Side-chain replacements in a minibinder against an actinomycete RES domain-containing protein

The starting design was a 71-residue minibinder that lay with three of its strands against the target, a RES domain-containing protein from Actinomycetes. All structures and binding outcomes described here were computational predictions, and none was measured experimentally.

Target sequence: MTIRYHVTSVLNRESIRRHGLDWSRMGAARGIAGSYQPEQEGCFLAADAWERDWFVGMNNTGGPVDVWEVSGVEDSDLVQSPENFYFRPGVIPTSQIRLVQKDIEPER

Starting binder sequence: QRLRVRLRLGLGPPDANGIRSVLVKVQLYDADTDSDQPLYVKHIKIPADQATEANLRAIVEKAIRRFRELQ

In silico complex, binder last:
């Protein structure tokens, strides 16, 4: 089973809890590492723990971020962006996600 | 509008084939203010052997071009 990660602002926590990872319903900071200029219409998924930690460390939100663990997403469900990261267009349901780290403050 | 650029790099671990990637963060700031809020942020991942000075400069120039197109 392939485990991936989504890193985003704590401001999106309640939306994600209610609706899953649904890019169209998320508020601000829905781009890569929480950027406010979204790169693609879909949620970016870190491929491994190192990439997850890069997104956490590069935190673009100005505030704390959460890490969501994502299961059940096949490679064929992902689209490669021009930036060479992978995103899921469409919705990842609540049954496939788990909040695993919360309220991680920006460094410096 | 005058821009200030900040570039951050991270070297990822080798994959199953021993190939490493460099992760790049480009931040564009308004050079005429003292705001620490970037106007534009771009992330890109490239193979480590392609993280040359010339390619990194091209990445920055492309980010600037993209930002200006979004205006």
């Amino acid at each position: 089973m392939t485990i991936r990660y989504h890193v985003t602002s704590v401001l999106n926590r309640e939306s994600i809890r209610r609706h899953g990872l649904d890019w169209s319903r998320m508020g601000a900071a829905r781009g890569i590492a929480g950027s406010y200029q979204p790169e693609q219409e879909g949620c970016f998924l870190a491929a491994d723990a190192w990439e997850r930690d890069w997104f956490v460390g590069m935190n673009n939100t100005g505030g704390p971020v959460d890490v969501w663990e994502v299961s059940g997403v096949e490679d064929s469900d992902l689209v490669q962006s021009p930036e060479n990261f992978y995103f899921r267009p469409g919705v990842i349901p609540t049954s496939q996600i788990r909040l695993v780290q919360k309220d991680i403050e920006p460094e410096r | 509008q005058r821009l200030r650029v900040r570039l951050r790099l991270g070297l990822g671990p080798p994959d199953a084939n021993g190939i490493r990637s460099v992760l790049v963060k480009v931040q564009l700031y308004d050079a005429d203010t003292d705001s620490d809020q970037p106007l534009y942020v771009k992330h890109i991942k490239i193979p480590a052997d392609q993280a040359t000075e010339a390619n990194l400069r091209a990445i920055v120039e492309k980010a600037i071009r993209r930002f200006r197109e979004l205006q």

The binder met a hydrophobic, largely helical patch of the target and the polar loops around it. Binder Pro13 rested on target Trp50, and binder Leu23 on target Trp50, Trp54 and Phe85. The binder's Arg8, Lys25 and His43 gathered around target Met58, the latter two also hydrogen-bonding to target Asn60. On the binder's third strand, Lys42 and Lys45 formed salt bridges with target Glu83 and Glu51, respectively, and the Lys45 backbone bonded to target Glu83 and Asn84. Each mutant was compared with the baseline, the best design up to that point, and its replacements were carried forward only if it became the new baseline.

1. The combination of p.Leu9Tyr, p.Pro13Asn and p.Val41Tyr was predicted to be harmless but brought no gain. Binder Tyr41 settled against target Ser35 and Asn60, whereas valine had only grazed Asn60. Binder Asn13, however, lost most of the proline's contact with target Trp50, and position 9 stayed peripheral. Gain and loss may have cancelled.

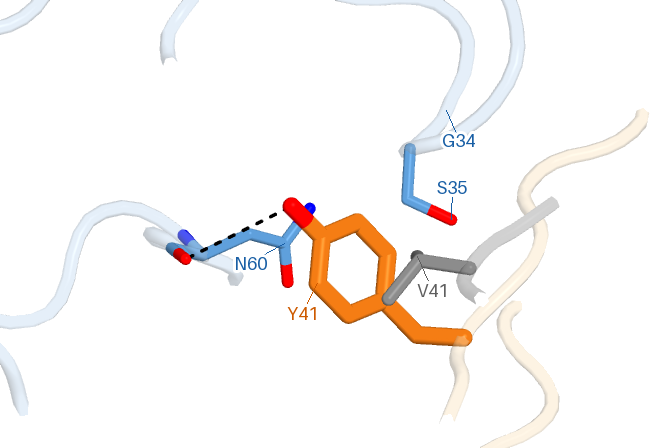
The p.Val41Tyr replacement, with the old side chain in gray, the new one in orange and target Gly34, Ser35 and Asn60 in blue. Dashes in these pictures mark polar contacts in a single prediction; the description keeps to bonds found in a majority of the models.

2. Computed binding went down with p.Lys25Trp, p.His43Lys and p.Ile44Arg. In a shifted pose, binder Lys43 formed a salt bridge with target Glu39, binder Trp25 lay on target Gly57 and Met58, and position 44 remained against target Glu83. The hydrogen bonds from positions 25 and 43 to target Asn60 disappeared, which may have outweighed the new contacts.

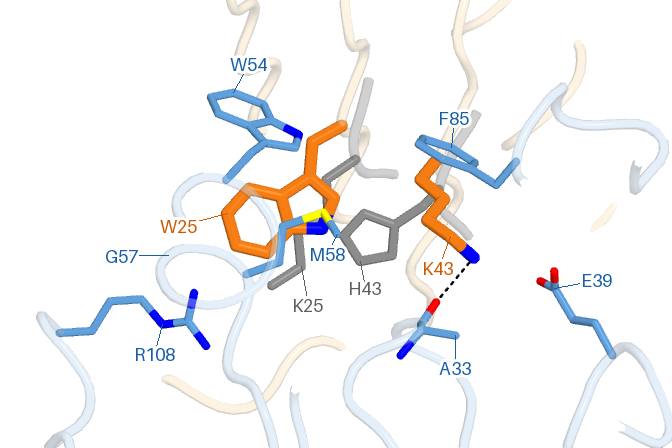
The p.His43Lys and p.Lys25Trp replacements among target Ala33, Glu39, Trp54, Gly57, Met58 and Phe85.

3. Together, p.Arg8Ile, p.Lys25Phe and p.Lys45Ile had a strongly negative predicted effect. The mutant could not be placed reliably on the target, so its contacts were unknown. The new hydrophobic side chains could supply neither the salt bridge to target Glu51 nor the hydrogen bond to target Asn60, a possible cause.

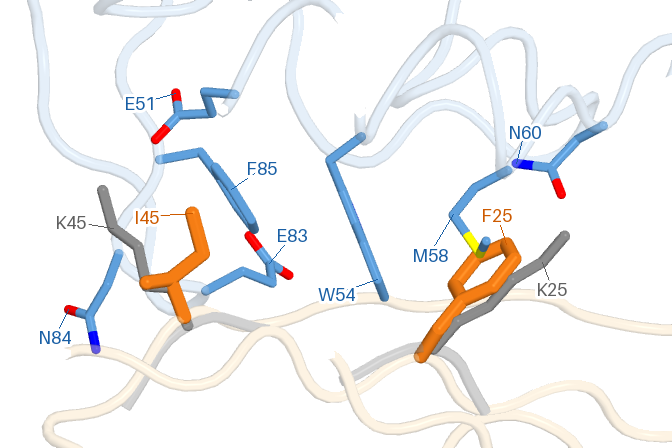
The p.Lys45Ile and p.Lys25Phe replacements laid onto the baseline pose, near target Glu51, Met58, Asn60 and Glu83.

4. The replacements p.Arg8Val, p.Leu23Gly and p.Lys42Tyr were predicted to boost binding, and all three entered the baseline. Binder Tyr42 both packed against target Glu83 and hydrogen-bonded to it, in place of the lysine's salt bridge. Binder Val8 and Gly23 gave up their predecessors' packing on the hydrophobic patch. The binder also moved, gaining hydrogen bonds from its Lys25 to the target Gly57 backbone and from its Gln37 to target Asn60.

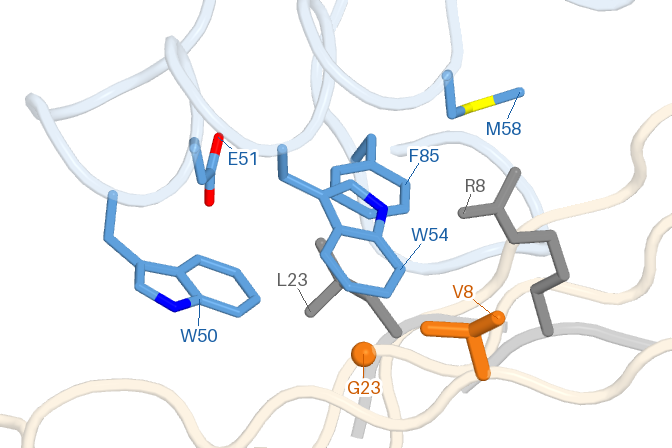
The p.Leu23Gly and p.Arg8Val replacements facing target Trp50, Glu51, Trp54, Met58 and Phe85.

5. The single reversion p.Gly23Leu was predicted to be harmful. Leucine recovered its packing on target Trp50, Trp54 and Phe85, a surface that glycine hardly reached, so the contacts did not explain the decline. Glycine was retained; it perhaps left the large aromatic rings more room against the binder's strands.

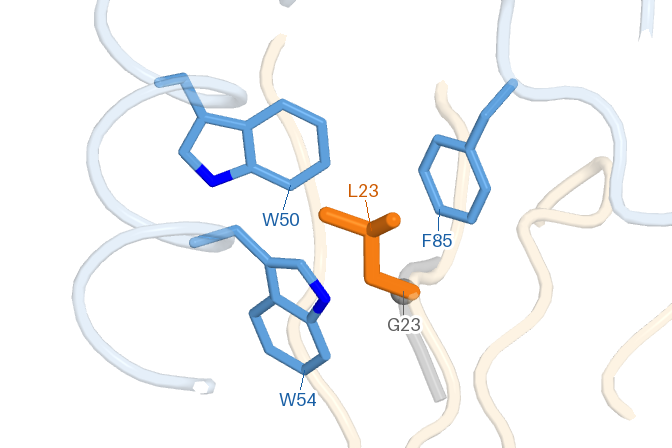
The p.Gly23Leu replacement beside target Trp50, Trp54 and Phe85.

6. With p.Gln27Glu, computed binding was essentially unchanged. The glutamine had no stable partner on the target, and the glutamate only brushed target Arg108. The opposite charges apparently met too loosely to matter.

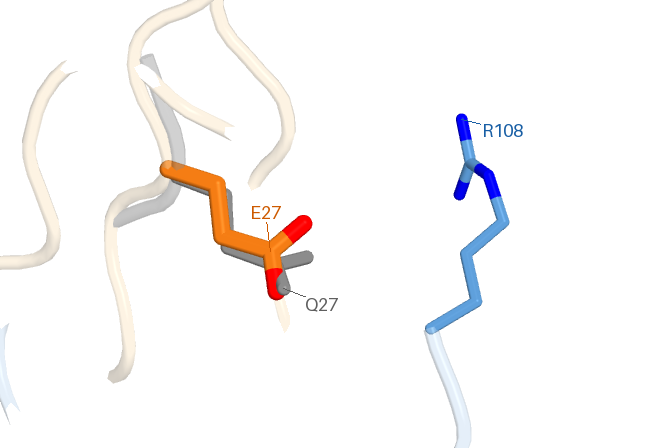
The p.Gln27Glu replacement and target Arg108.

7. A mutant carrying p.Gln37Glu, p.Tyr42Arg and p.Ala48Gly showed a steep fall in computed binding. Binder position 37 exchanged its hydrogen bonds to target Asn60 for a salt bridge with target Arg30, and binder Arg42 paired with target Glu83 in place of the tyrosine's hydrogen bond. Position 48 stayed off the interface. Salt bridges, whose partners are costly to strip of water, may have been poor substitutes here.

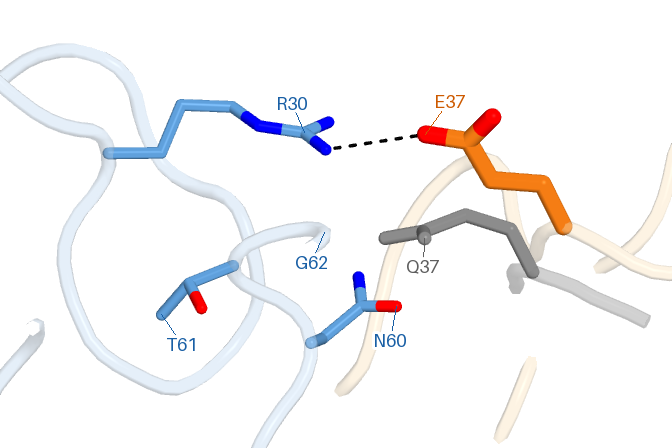
The p.Gln37Glu replacement near target Arg30, Asn60, Thr61 and Gly62.

8. Combining p.Leu39Phe, p.Tyr40Leu and p.Lys45Ile was predicted to diminish binding greatly. Binder Ile45 kept the backbone bonds to target Glu83 and Asn84 and reached target Trp50, but could not pair with target Glu51. Binder position 39 lost its backbone bond to target Arg30, and position 40 its faint contacts. Either missing polar link could have contributed.

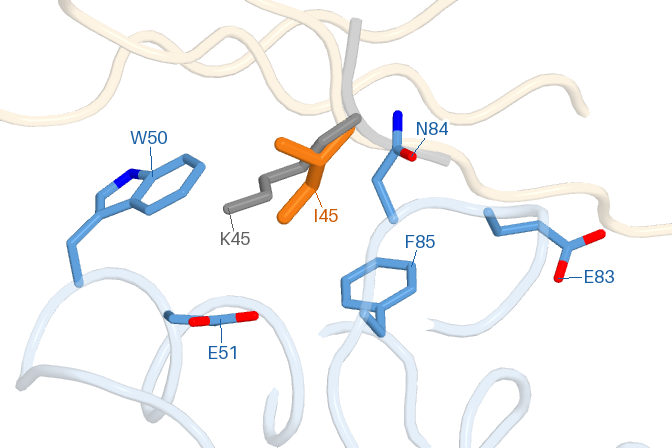
The p.Lys45Ile replacement among target Trp50, Glu51, Glu83, Asn84 and Phe85.

9. For p.Lys25Phe, p.Tyr40Ile and p.Arg66Leu, the predicted effect was strongly negative, and no dependable pose emerged. In the baseline, binder Arg66 had reached from the helix to target Glu39 and Glu83, binder Lys25 had bonded to the target Gly57 backbone, and binder Tyr40 had been marginal. Leucine could not reproduce the arginine's salt bridges, but the share of each replacement remained unresolved.

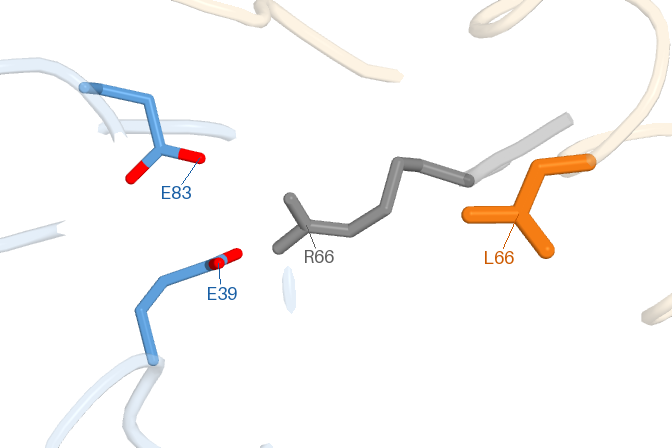
The p.Arg66Leu replacement laid onto the baseline pose, with target Glu39 and Glu83.

10. On its own, p.Tyr42Met was predicted to be very harmful. Methionine lost both the hydrogen bond and the packing with target Glu83 and merely skimmed target Met58. Contacts from binder Gln37 and Pro38 to target Asn60 also vanished, suggesting that the tyrosine's ring and hydroxyl steadied the interface well beyond their own site.

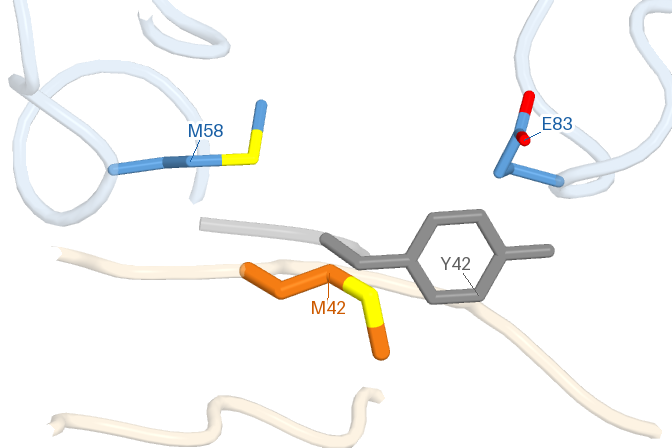
The p.Tyr42Met replacement with target Met58 and Glu83.

11. Computed binding went up sharply with p.Lys25Gly, p.His43Ser and p.Lys62Arg, and this mutant became the baseline. Binder Gly25 shed the lysine's packing on target Trp54 and Met58, and binder Val8 now lay against both. Binder Ser43 kept the histidine's hydrogen bond to target Trp54 without its packing, while binder Arg62 made no lasting contact. Removing a charge from the hydrophobic patch may have helped, although this mutant alone could not establish that.

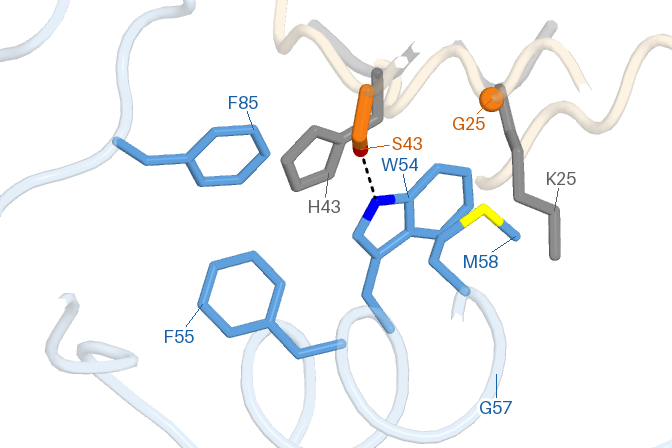
The p.His43Ser and p.Lys25Gly replacements facing target Trp54, Phe55, Gly57, Met58 and Phe85.

12. The reversion p.Arg62Lys had a neutral predicted effect, and arginine stayed. Neither side chain engaged the target consistently, so the preceding gain probably arose at binder position 25 or 43.

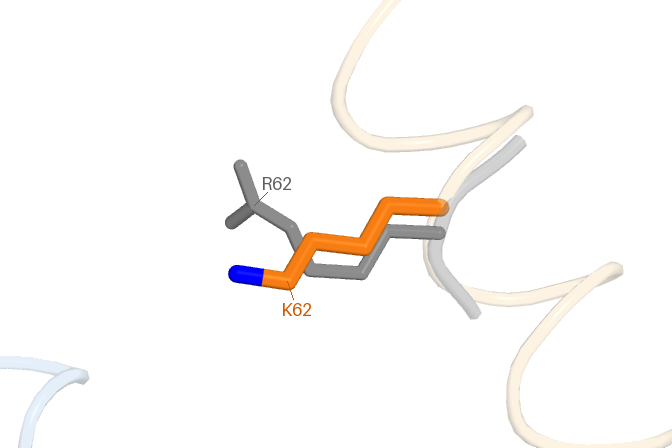
The p.Arg62Lys replacement, with no target residue near enough to draw.

13. The set p.Gly12Leu, p.Gly25Met and p.Val41His was predicted to diminish binding. Each added contact: binder Leu12 with target Trp50, binder Met25 with target Trp54, Gly57 and Met58, and binder His41 with the target Met58 backbone through a hydrogen bond. Binder Val8 lost its hold on Met58, but the contacts offered no clear explanation.

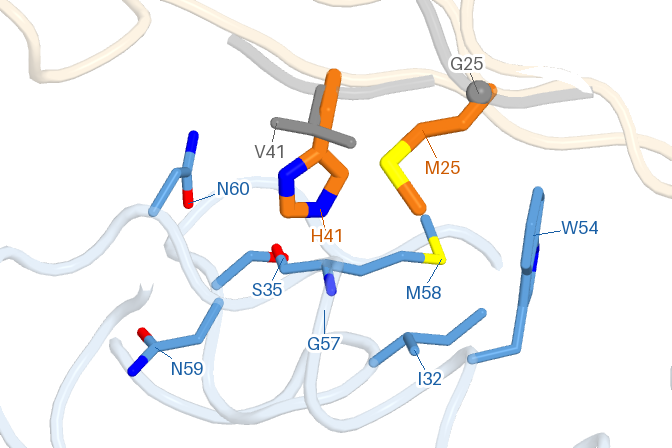
The p.Val41His and p.Gly25Met replacements near target Trp54, Gly57, Met58 and Asn60.

14. With p.Gly10Phe, p.Gly25Met and p.Arg66His, computed binding dropped steeply. Binder Phe10 and Met25 covered parts of the hydrophobic patch that the glycines had scarcely reached, while binder Val8 lost its packing and binder Leu11 its backbone bond to target Trp50. Binder His66 also lacked the salt bridge to target Glu83. Crowding of the first strand was one plausible cause.

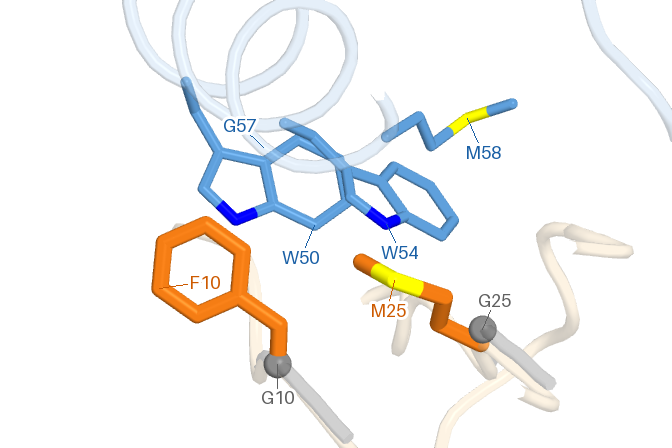
The p.Gly25Met and p.Gly10Phe replacements beside target Trp50, Trp54, Gly57 and Met58.

15. The replacement p.Gly25Trp was predicted to be harmless, and the baseline kept glycine. Tryptophan spread over target Trp54, Gly57 and Met58, possibly compensating for the packing that binder Val8 lost. Bulk at position 25 was therefore tolerable, and the size of Met25 alone was unlikely to explain the two preceding declines.

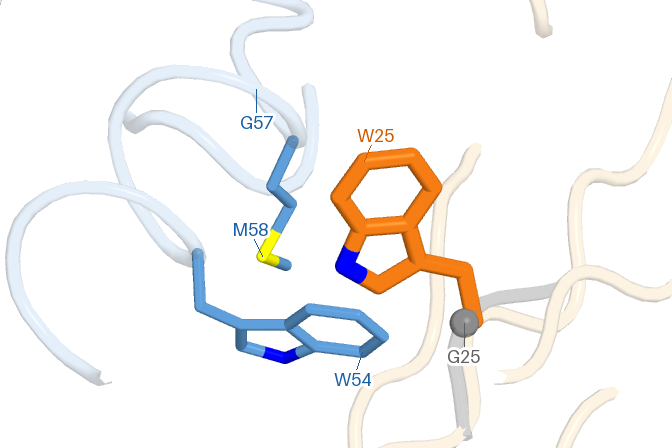
The p.Gly25Trp replacement against target Trp54, Gly57 and Met58.

16. The predicted effect of p.Leu11Ala, p.Tyr40Phe and p.Tyr42Arg was negative. Binder Ala11 preserved the backbone bond to target Trp50, and position 40 lost only a glancing contact. Binder Arg42 formed a salt bridge with target Glu83, but the tyrosine's packing and binder Arg66's bridge were lost. The two arginines may have competed for one carboxylate.

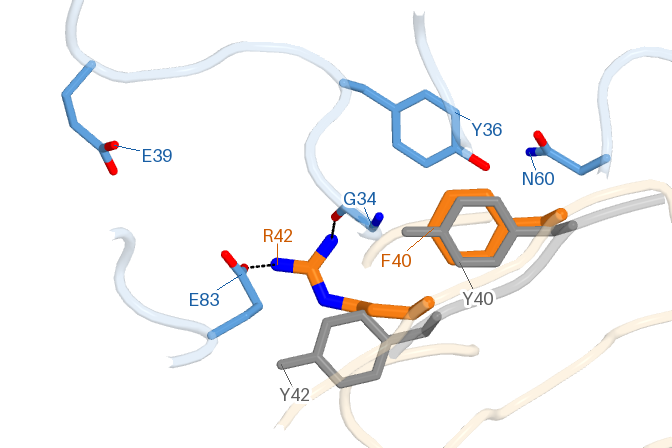
The p.Tyr42Arg and p.Tyr40Phe replacements near target Gly34, Tyr36, Glu39, Asn60 and Glu83.

17. Computed binding held about level with p.Arg66Lys. The lysine remained at the edge of contact with target Glu83 and did not reproduce the arginine's salt bridge. That bridge thus seemed dispensable, at least while the position kept a positive charge.

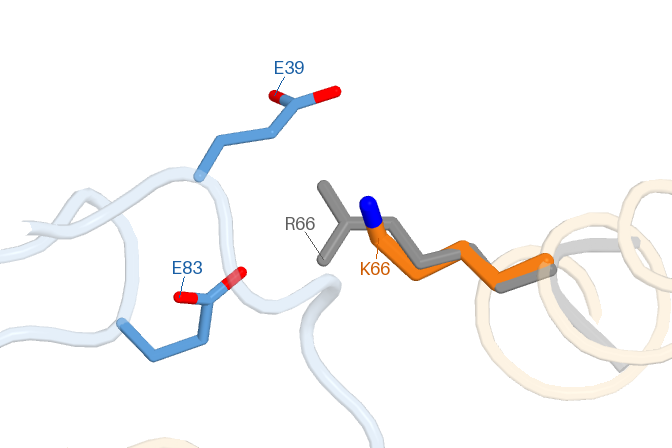
The p.Arg66Lys replacement with target Glu39 and Glu83.

18. The reversion p.Ser43His was predicted to be helpful and was taken into the baseline. Like serine, histidine hydrogen-bonded to target Trp54, but its ring also nestled among target Trp54, Phe55, Met58 and Phe85. With serine the poorer residue here and the exchange at position 62 neutral, the gain in mutant 11 most likely came from p.Lys25Gly.

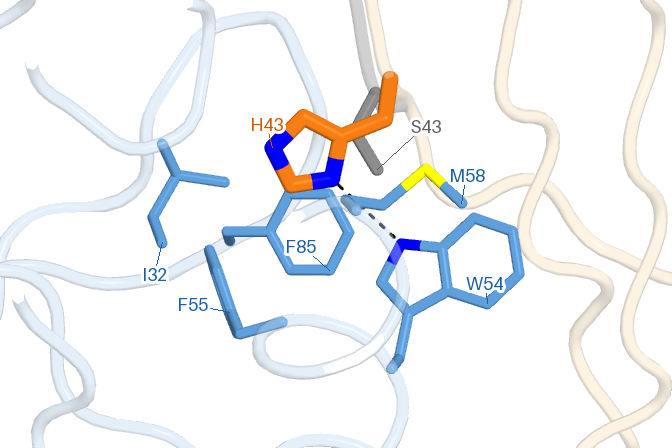
The p.Ser43His replacement among target Ile32, Trp54, Phe55, Met58 and Phe85.

19. The loop replacement p.Asp36Val was predicted to diminish binding severely. Binder Asp36 had formed a salt bridge with target Arg108, which valine only grazed. The pose shifted, and the hydrogen bonds from binder Leu11 to target Trp50 and from binder Tyr42 to target Glu83 broke. The charge pair therefore appeared to help orient the whole binder.

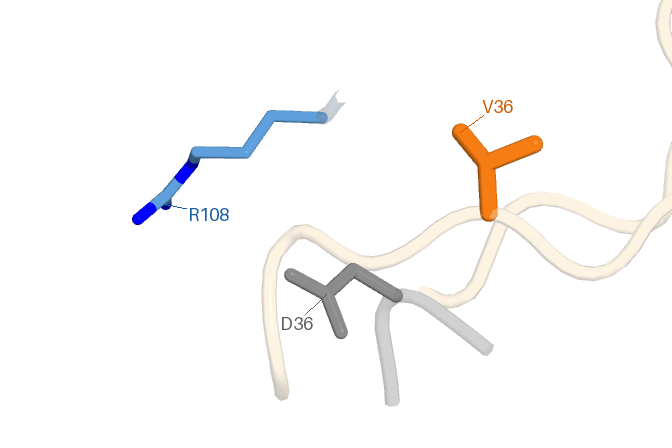
The p.Asp36Val replacement and target Arg108.

The best design overall was mutant 18, which differed from the start by p.Arg8Val, p.Leu23Gly, p.Lys25Gly, p.Lys42Tyr and the apparently neutral p.Lys62Arg. Its computed binding was far better than that of the starting design, and its interface was predicted with confidence.

Final binder sequence: QRLRVRLVLGLGPPDANGIRSVGVGVQLYDADTDSDQPLYVYHIKIPADQATEANLRAIVERAIRRFRELQ

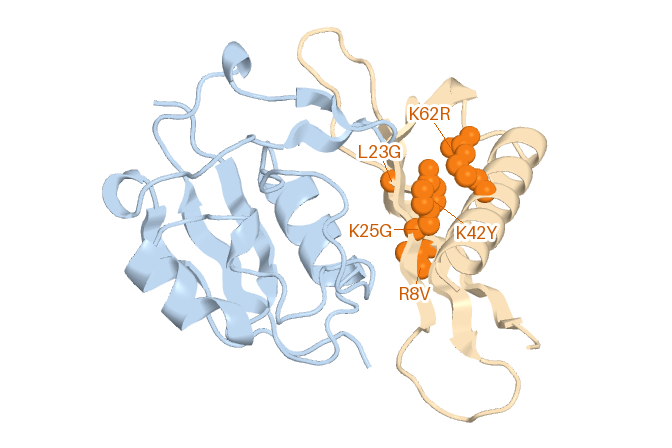
The whole final complex, with the target in pale blue, the binder in pale orange and the side chains that differ from the start as orange spheres.

Taken together, the predictions favored a binder whose third strand carried much of the interface. They preferred tyrosine at position 42, offering target Glu83 both a ring and a hydroxyl, and histidine at 43, combining a hydrogen bond to target Trp54 with packing in the hydrophobic patch. Binder Lys45 added backbone bonds and a salt bridge to target Glu51, although it was never replaced alone. In the preceding loop, the predictions strongly favored aspartate over valine at position 36, opposite target Arg108, while binder Gln37 and Pro38 held target Asn60.

Opposite target Trp50, Trp54 and Met58, the predictions favored an uncharged, mostly low surface: glycine at binder position 23, glycine or tryptophan in place of lysine at 25, and valine at 8, whose separate contribution was untested. They argued against leucine at 23, methionine at 42 and serine at 43, and less directly against arginine at 42 or bulky residues at 10 and 12. Additional packing or a new salt bridge did not by itself ensure better computed binding.